# Antibody Fv edits at the surface of a Bacillota metallopeptidase family protein

Target, a metallopeptidase family protein from Bacillota: MMLSIERVNQLLDEAVEDYPPQLLRQLTGGIVLLEDTVPDPDAGAEVYVLGEYCWDGLGRYIRLYYGSFAAVLSQEPEEVWAEELRRTLRHELTHHVEGLAGERSLERRDARQLEAFRSAGAYPPGGAGEEA

Starting Fv: VH: DVQLQESGPSLVKPSQTLSLTCSVTGDSDDGDVWSWIRKFPGNRLEYMGYVDDLGFTFYNPSLKSRISITRDTSKNQYYLDLNSVTTEDTATYYCANIVRQYWGQGTLVTVSA VL: DIVLTQSPATLSVTPGNSVSLSCRASQSVRSDVHWYQQKSHESPRLLIKYSSKRLSGIPSRFRGRGRGTRFRLSINSVETEDFGMYFCQQTNYSSVTFGGGTKLEIK

The site centers on the target's W55–R60 segment, where a loop presents L58 between G57 and G59. Target R25, Q26 and T28 lie toward the heavy chain, while V32–D36 and R63 face the light chain. Numbering runs sequentially along each chain, and residues without a heavy-chain or light-chain label belong to the target. All structures and outcomes here are computed, not measured, and real binding may differ. Each mutant is built from and compared with the parent sequence, the best design so far.

## The central loop and its flanks

Heavy-chain V33A shortens a CDR-H1 valine that rests against G57 and G59. The mutant underperforms in silico. Alanine only grazes T28, and the Fv shifts, gaining other loop contacts but losing the backbone hydrogen bond from heavy-chain G31 to T28. Valine's branched side chain probably helps seat the Fv against the glycines.

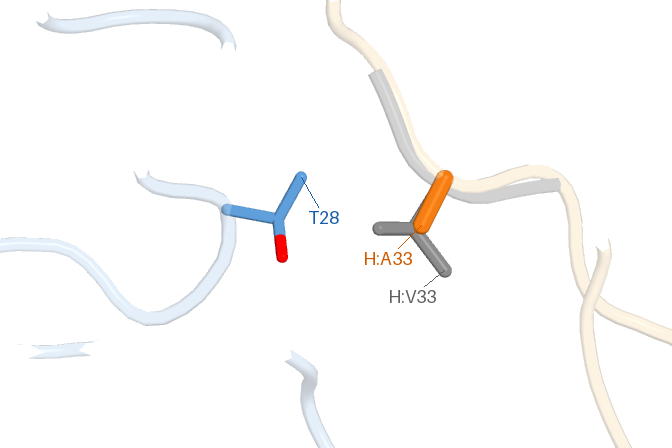
Heavy-chain V33A near T28, with the old side chain in gray, the new one in orange and target residues in blue. Only one of the repeated predictions is pictured each time, with dashes for its possible hydrogen bonds; some don't hold up in repeat predictions, and the text doesn't count them.

Heavy-chain V99P replaces a CDR-H3 valine that contacts L58. It outperforms in silico by a wide margin and becomes the parent sequence. Proline keeps L58 and adds T28 and G59. Its compact ring likely fits this surface while restricting the CDR-H3 backbone.

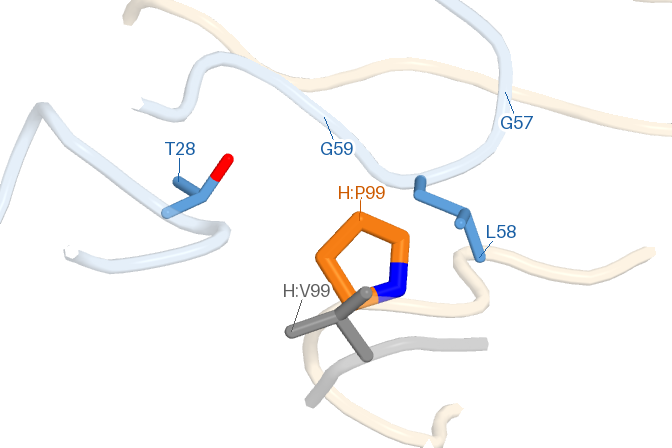
Heavy-chain V99P with T28, G57, L58 and G59.

Heavy-chain P99A removes that ring, and light-chain R30P replaces a CDR-L1 arginine lying near the similarly charged R63. The pair underperforms in silico. Alanine retains only T28, and the new proline skims D36. Losing L58 and G59 may outweigh any relief of repulsion, although proline could also strain CDR-L1.

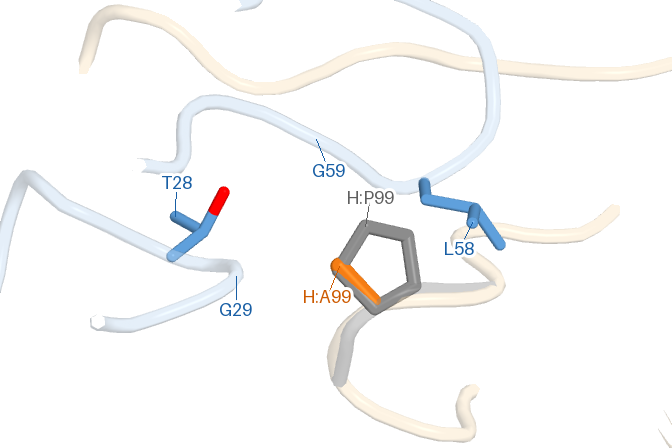
Heavy-chain P99A with T28, G29, L58 and G59.

Heavy-chain S35A changes a CDR-H1 serine at the edge of G57, while light-chain R30K swaps the arginine near R63 for another cation. In silico, the mutant is level with the parent sequence, which is retained. Alanine has no stable contact, and lysine sits clear of R63, brushing D36. Neither swap appears to matter much.

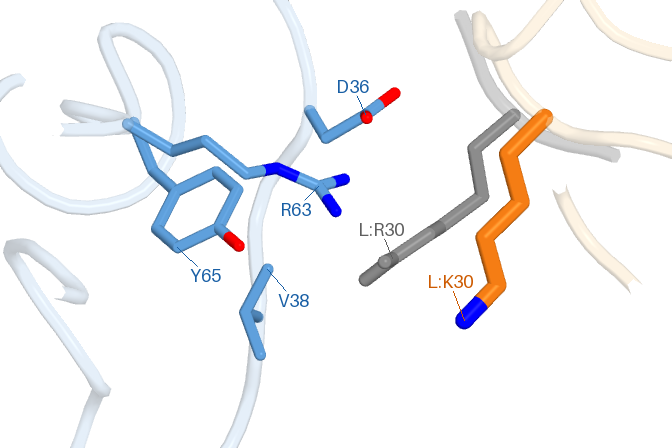
Light-chain R30K with D36, V38, R63 and Y65.

Heavy-chain D32R and heavy-chain R100D reverse charges in CDR-H1 and CDR-H3. Both original residues lightly touch T28, and the arginine also approaches R25. This mutant underperforms severely in silico. The new arginine still grazes T28, the aspartate is disengaged, and the shifted Fv loses the salt bridge from heavy-chain D53 to R60. Even peripheral charges may therefore help position the binder.

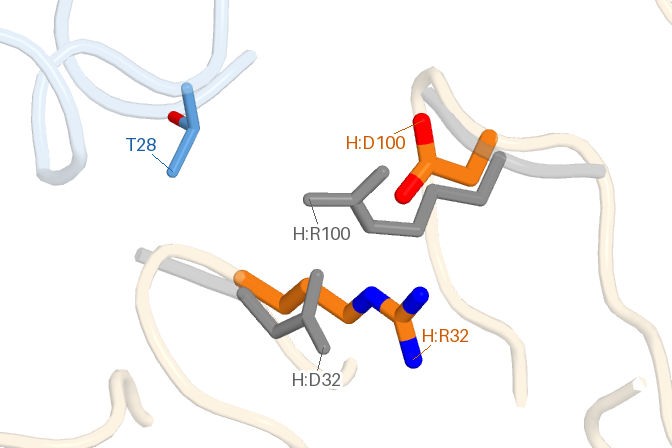
Heavy-chain D32R and heavy-chain R100D around T28.

Heavy-chain G31P replaces a CDR-H1 glycine in marginal contact with T28 and R60, and light-chain K53Q neutralizes a CDR-L2 lysine just reaching target I31. Performance in silico is essentially unchanged, and neither edit is kept. Proline settles against Q26, R60 and L100, and glutamine against V32, but heavy-chain D52 leaves W55. The gains and losses may cancel.

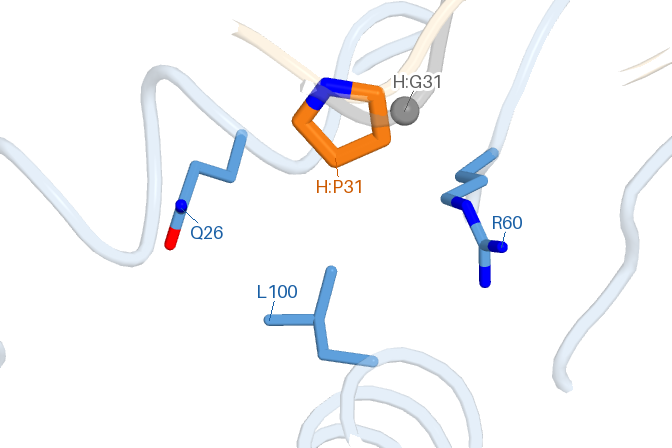
Heavy-chain G31P with Q26, R60 and L100.

The same heavy-chain G31P edit is next paired with heavy-chain I98L, at a CDR-H3 isoleucine that skims G57 and L58. This combination outperforms in silico, and both edits carry forward. Proline again meets Q26, R60 and L100, while leucine engages L58. In the adjusted pose, light-chain T91 meets L58 as light-chain H34 and light-chain Y50 leave it. Leucine's different branching may improve the fit, but neither edit is tested alone.

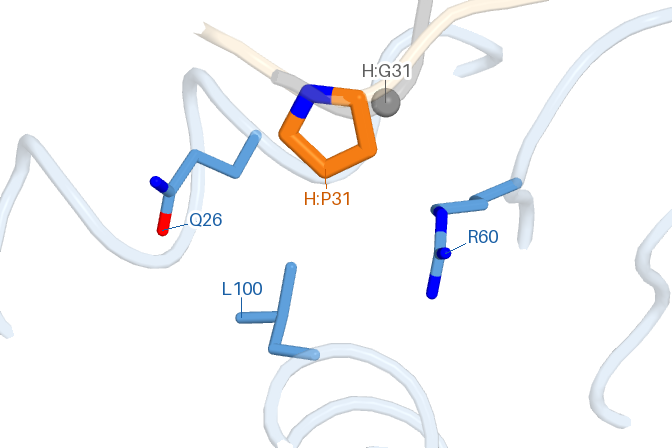
Heavy-chain G31P, in the mutant carrying heavy-chain I98L, beside Q26, R60 and L100.

## CDR-H2 and the light-chain face

Heavy-chain Y50R replaces a CDR-H2 tyrosine lying against D56 and G57, and heavy-chain R100H alters the arginine grazing T28. The result strongly underperforms in silico. Both new residues keep those contacts, but the pose moves, separating heavy-chain L98 from L58 and breaking the salt bridge between heavy-chain D30 and R25. A flexible cation may support the loop less well than an aromatic ring.

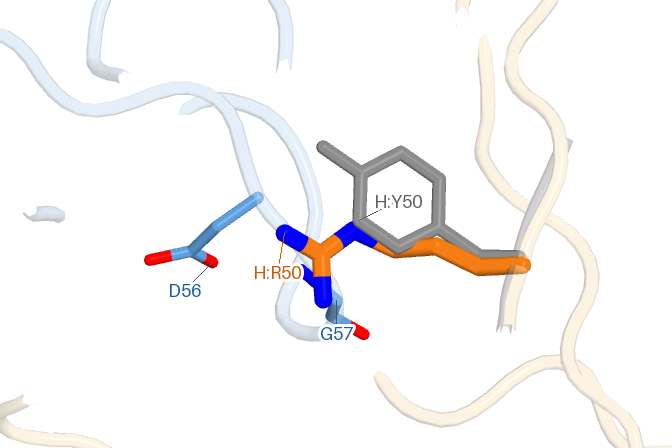
Heavy-chain Y50R with D56 and G57.

Light-chain Y93F removes the hydroxyl from a CDR-L3 tyrosine with no persistent target contact. It roughly matches the parent sequence in silico and is not adopted. Although the pose shifts, phenylalanine also stays off the target, suggesting that the hydroxyl is dispensable.

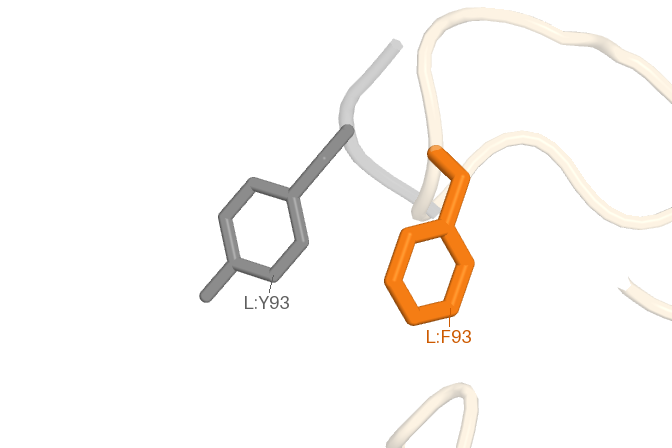
Light-chain Y93F, with no target residue near enough to show.

Heavy-chain D53I in CDR-H2 and light-chain D32Y in CDR-L1 replace aspartates that form salt bridges with R60 and R63, respectively. Together they underperform greatly in silico. No reliable pose emerges, so new contacts cannot be assigned. Depriving both target arginines of their counter-charges is a plausible cause.

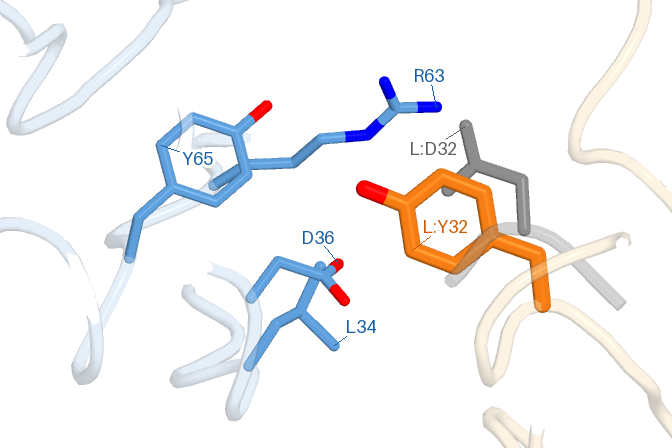
Light-chain D32Y with L34, D36, R63 and Y65.

Heavy-chain D32A trims an aspartate at the margin of T28, and light-chain V96F enlarges a CDR-L3 valine that has no regular target partner. The mutant outperforms in silico and becomes the parent sequence. The pose adjusts, with alanine off the target and phenylalanine against G57 and L58. The ring probably extends nonpolar packing around the loop, though removing the charge may also contribute.

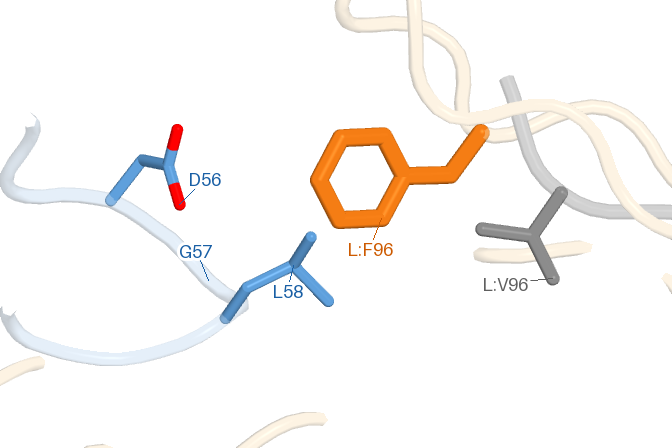
Light-chain V96F with D56, G57 and L58.

## CDR-H3 and CDR-L1

Heavy-chain P99R replaces the proline on T28 and L58. It comes with heavy-chain R100D, at an arginine that now lies against T28 and hydrogen-bonds to the R25 backbone. In silico, the mutant underperforms by a large margin. The new arginine touches only T28, aspartate makes no lasting contact, and the shifted Fv loses the bridge from heavy-chain D53 to R60. A long charged side chain likely suits L58 poorly, and aspartate cannot replace arginine as a hydrogen-bond donor.

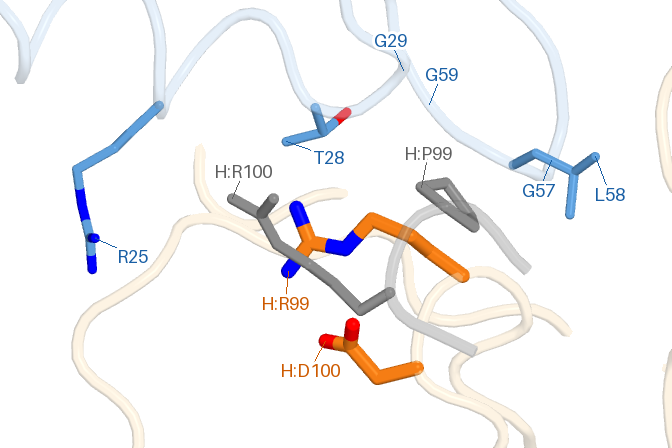
Heavy-chain P99R and heavy-chain R100D with R25, T28, G29 and G57–G59.

Light-chain D32W exchanges the aspartate paired with R63 for tryptophan. This single edit underperforms sharply in silico, leaving no dependable pose. The position evidently matters in its own right, whether through the lost salt bridge, the added bulk or both.

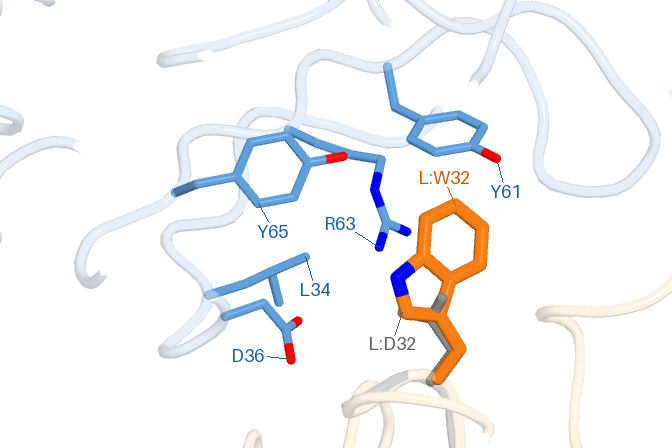
Light-chain D32W with L34, D36, Y61, R63 and Y65.

Heavy-chain P99S changes the proline contacting T28 and L58, while light-chain D32N converts the partner of R63 to an amide. The pair underperforms heavily in silico, and its placement on the target is uncertain. Asparagine preserves size but not charge, which is consistent with a need for the salt bridge, although losing proline could also explain the result.

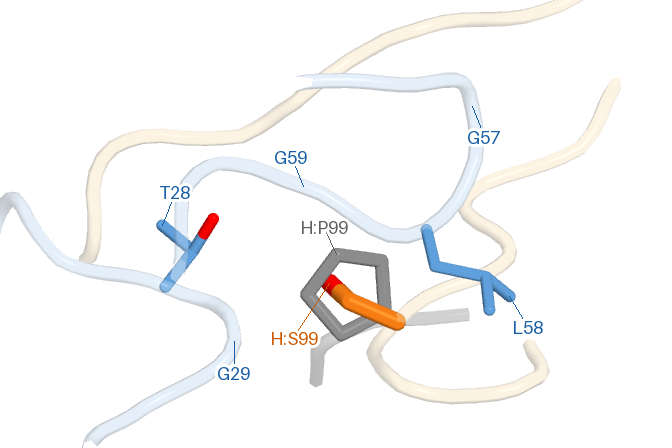
Heavy-chain P99S with T28, G29 and G57–G59.

## The surface around W55 and R60

Heavy-chain D52L replaces a CDR-H2 aspartate hydrogen-bonded to W55, alongside light-chain Y93F at the noncontacting tyrosine. This mutant underperforms in silico. Leucine lies against W55 and D56, phenylalanine remains unengaged, and heavy-chain D53 loses its bridge to R60. Since light-chain Y93F alone is neutral in an earlier parent sequence, leucine is the likelier cause, trading polar pairing for less useful packing.

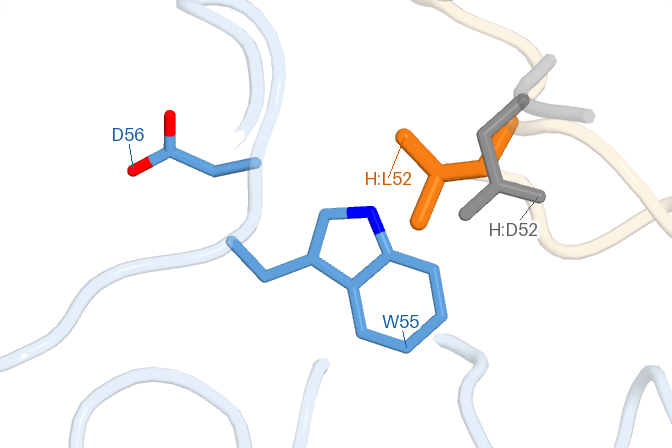
Heavy-chain D52L with W55 and D56.

Heavy-chain P31I changes the proline on Q26 and R60, and heavy-chain F56I replaces a CDR-H2 ring resting on R108 and R109. The mutant performs comparably in silico, so the parent sequence stands. Heavy-chain I31 keeps both contacts and adds L100, whereas heavy-chain I56 disengages in the shifted pose. Either both positions are tolerant or the effects offset each other.

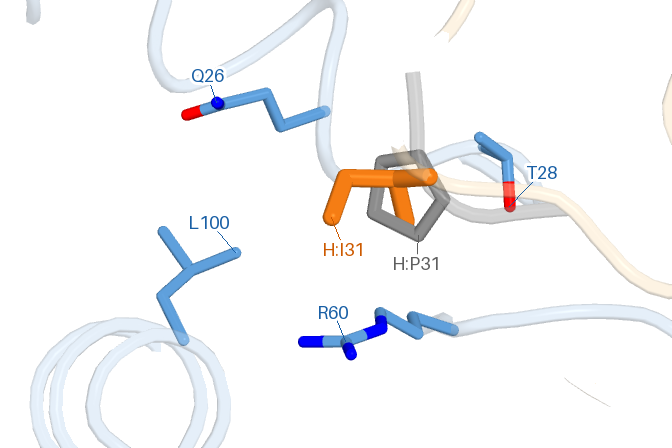
Heavy-chain P31I with Q26, T28, R60 and L100.

## The interface as a whole

The best design carries the heavy-chain edits G31P, D32A, I98L and V99P, plus light-chain V96F. It far outperforms the starting Fv in silico, and its interface is predicted with confidence.

Final sequence: VH: DVQLQESGPSLVKPSQTLSLTCSVTGDSDDPAVWSWIRKFPGNRLEYMGYVDDLGFTFYNPSLKSRISITRDTSKNQYYLDLNSVTTEDTATYYCANLPRQYWGQGTLVTVSA VL: DIVLTQSPATLSVTPGNSVSLSCRASQSVRSDVHWYQQKSHESPRLLIKYSSKRLSGIPSRFRGRGRGTRFRLSINSVETEDFGMYFCQQTNYSSFTFGGGTKLEIK

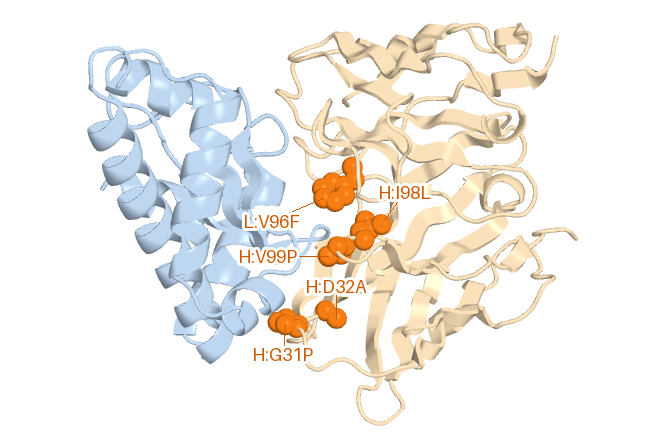
The final complex, with the target in pale blue, the Fv in pale orange and side chains that differ from the start as orange spheres.

The predictions favor close nonpolar packing around the target's G57–L58 loop. Heavy-chain P99, spanning T28 and L58, has the clearest support, followed by heavy-chain V33. Aromatic rings at heavy-chain 50 and light-chain 96 also appear suitable, as does leucine at heavy-chain 98, though that evidence comes from paired edits. Heavy-chain 31 seems to accept proline or isoleucine against Q26 and R60.

Around this core, the predictions favor polar partners: light-chain D32 for R63, heavy-chain D53 for R60, heavy-chain D52 for W55, and heavy-chain D30 and heavy-chain R100 for the side chain and backbone of R25, respectively. They disfavor mutants that remove the aspartates facing R63, R60 or W55, shrink heavy-chain V33, or give up heavy-chain P99 or heavy-chain R100. Extra packing is not predicted to compensate for broken salt bridges.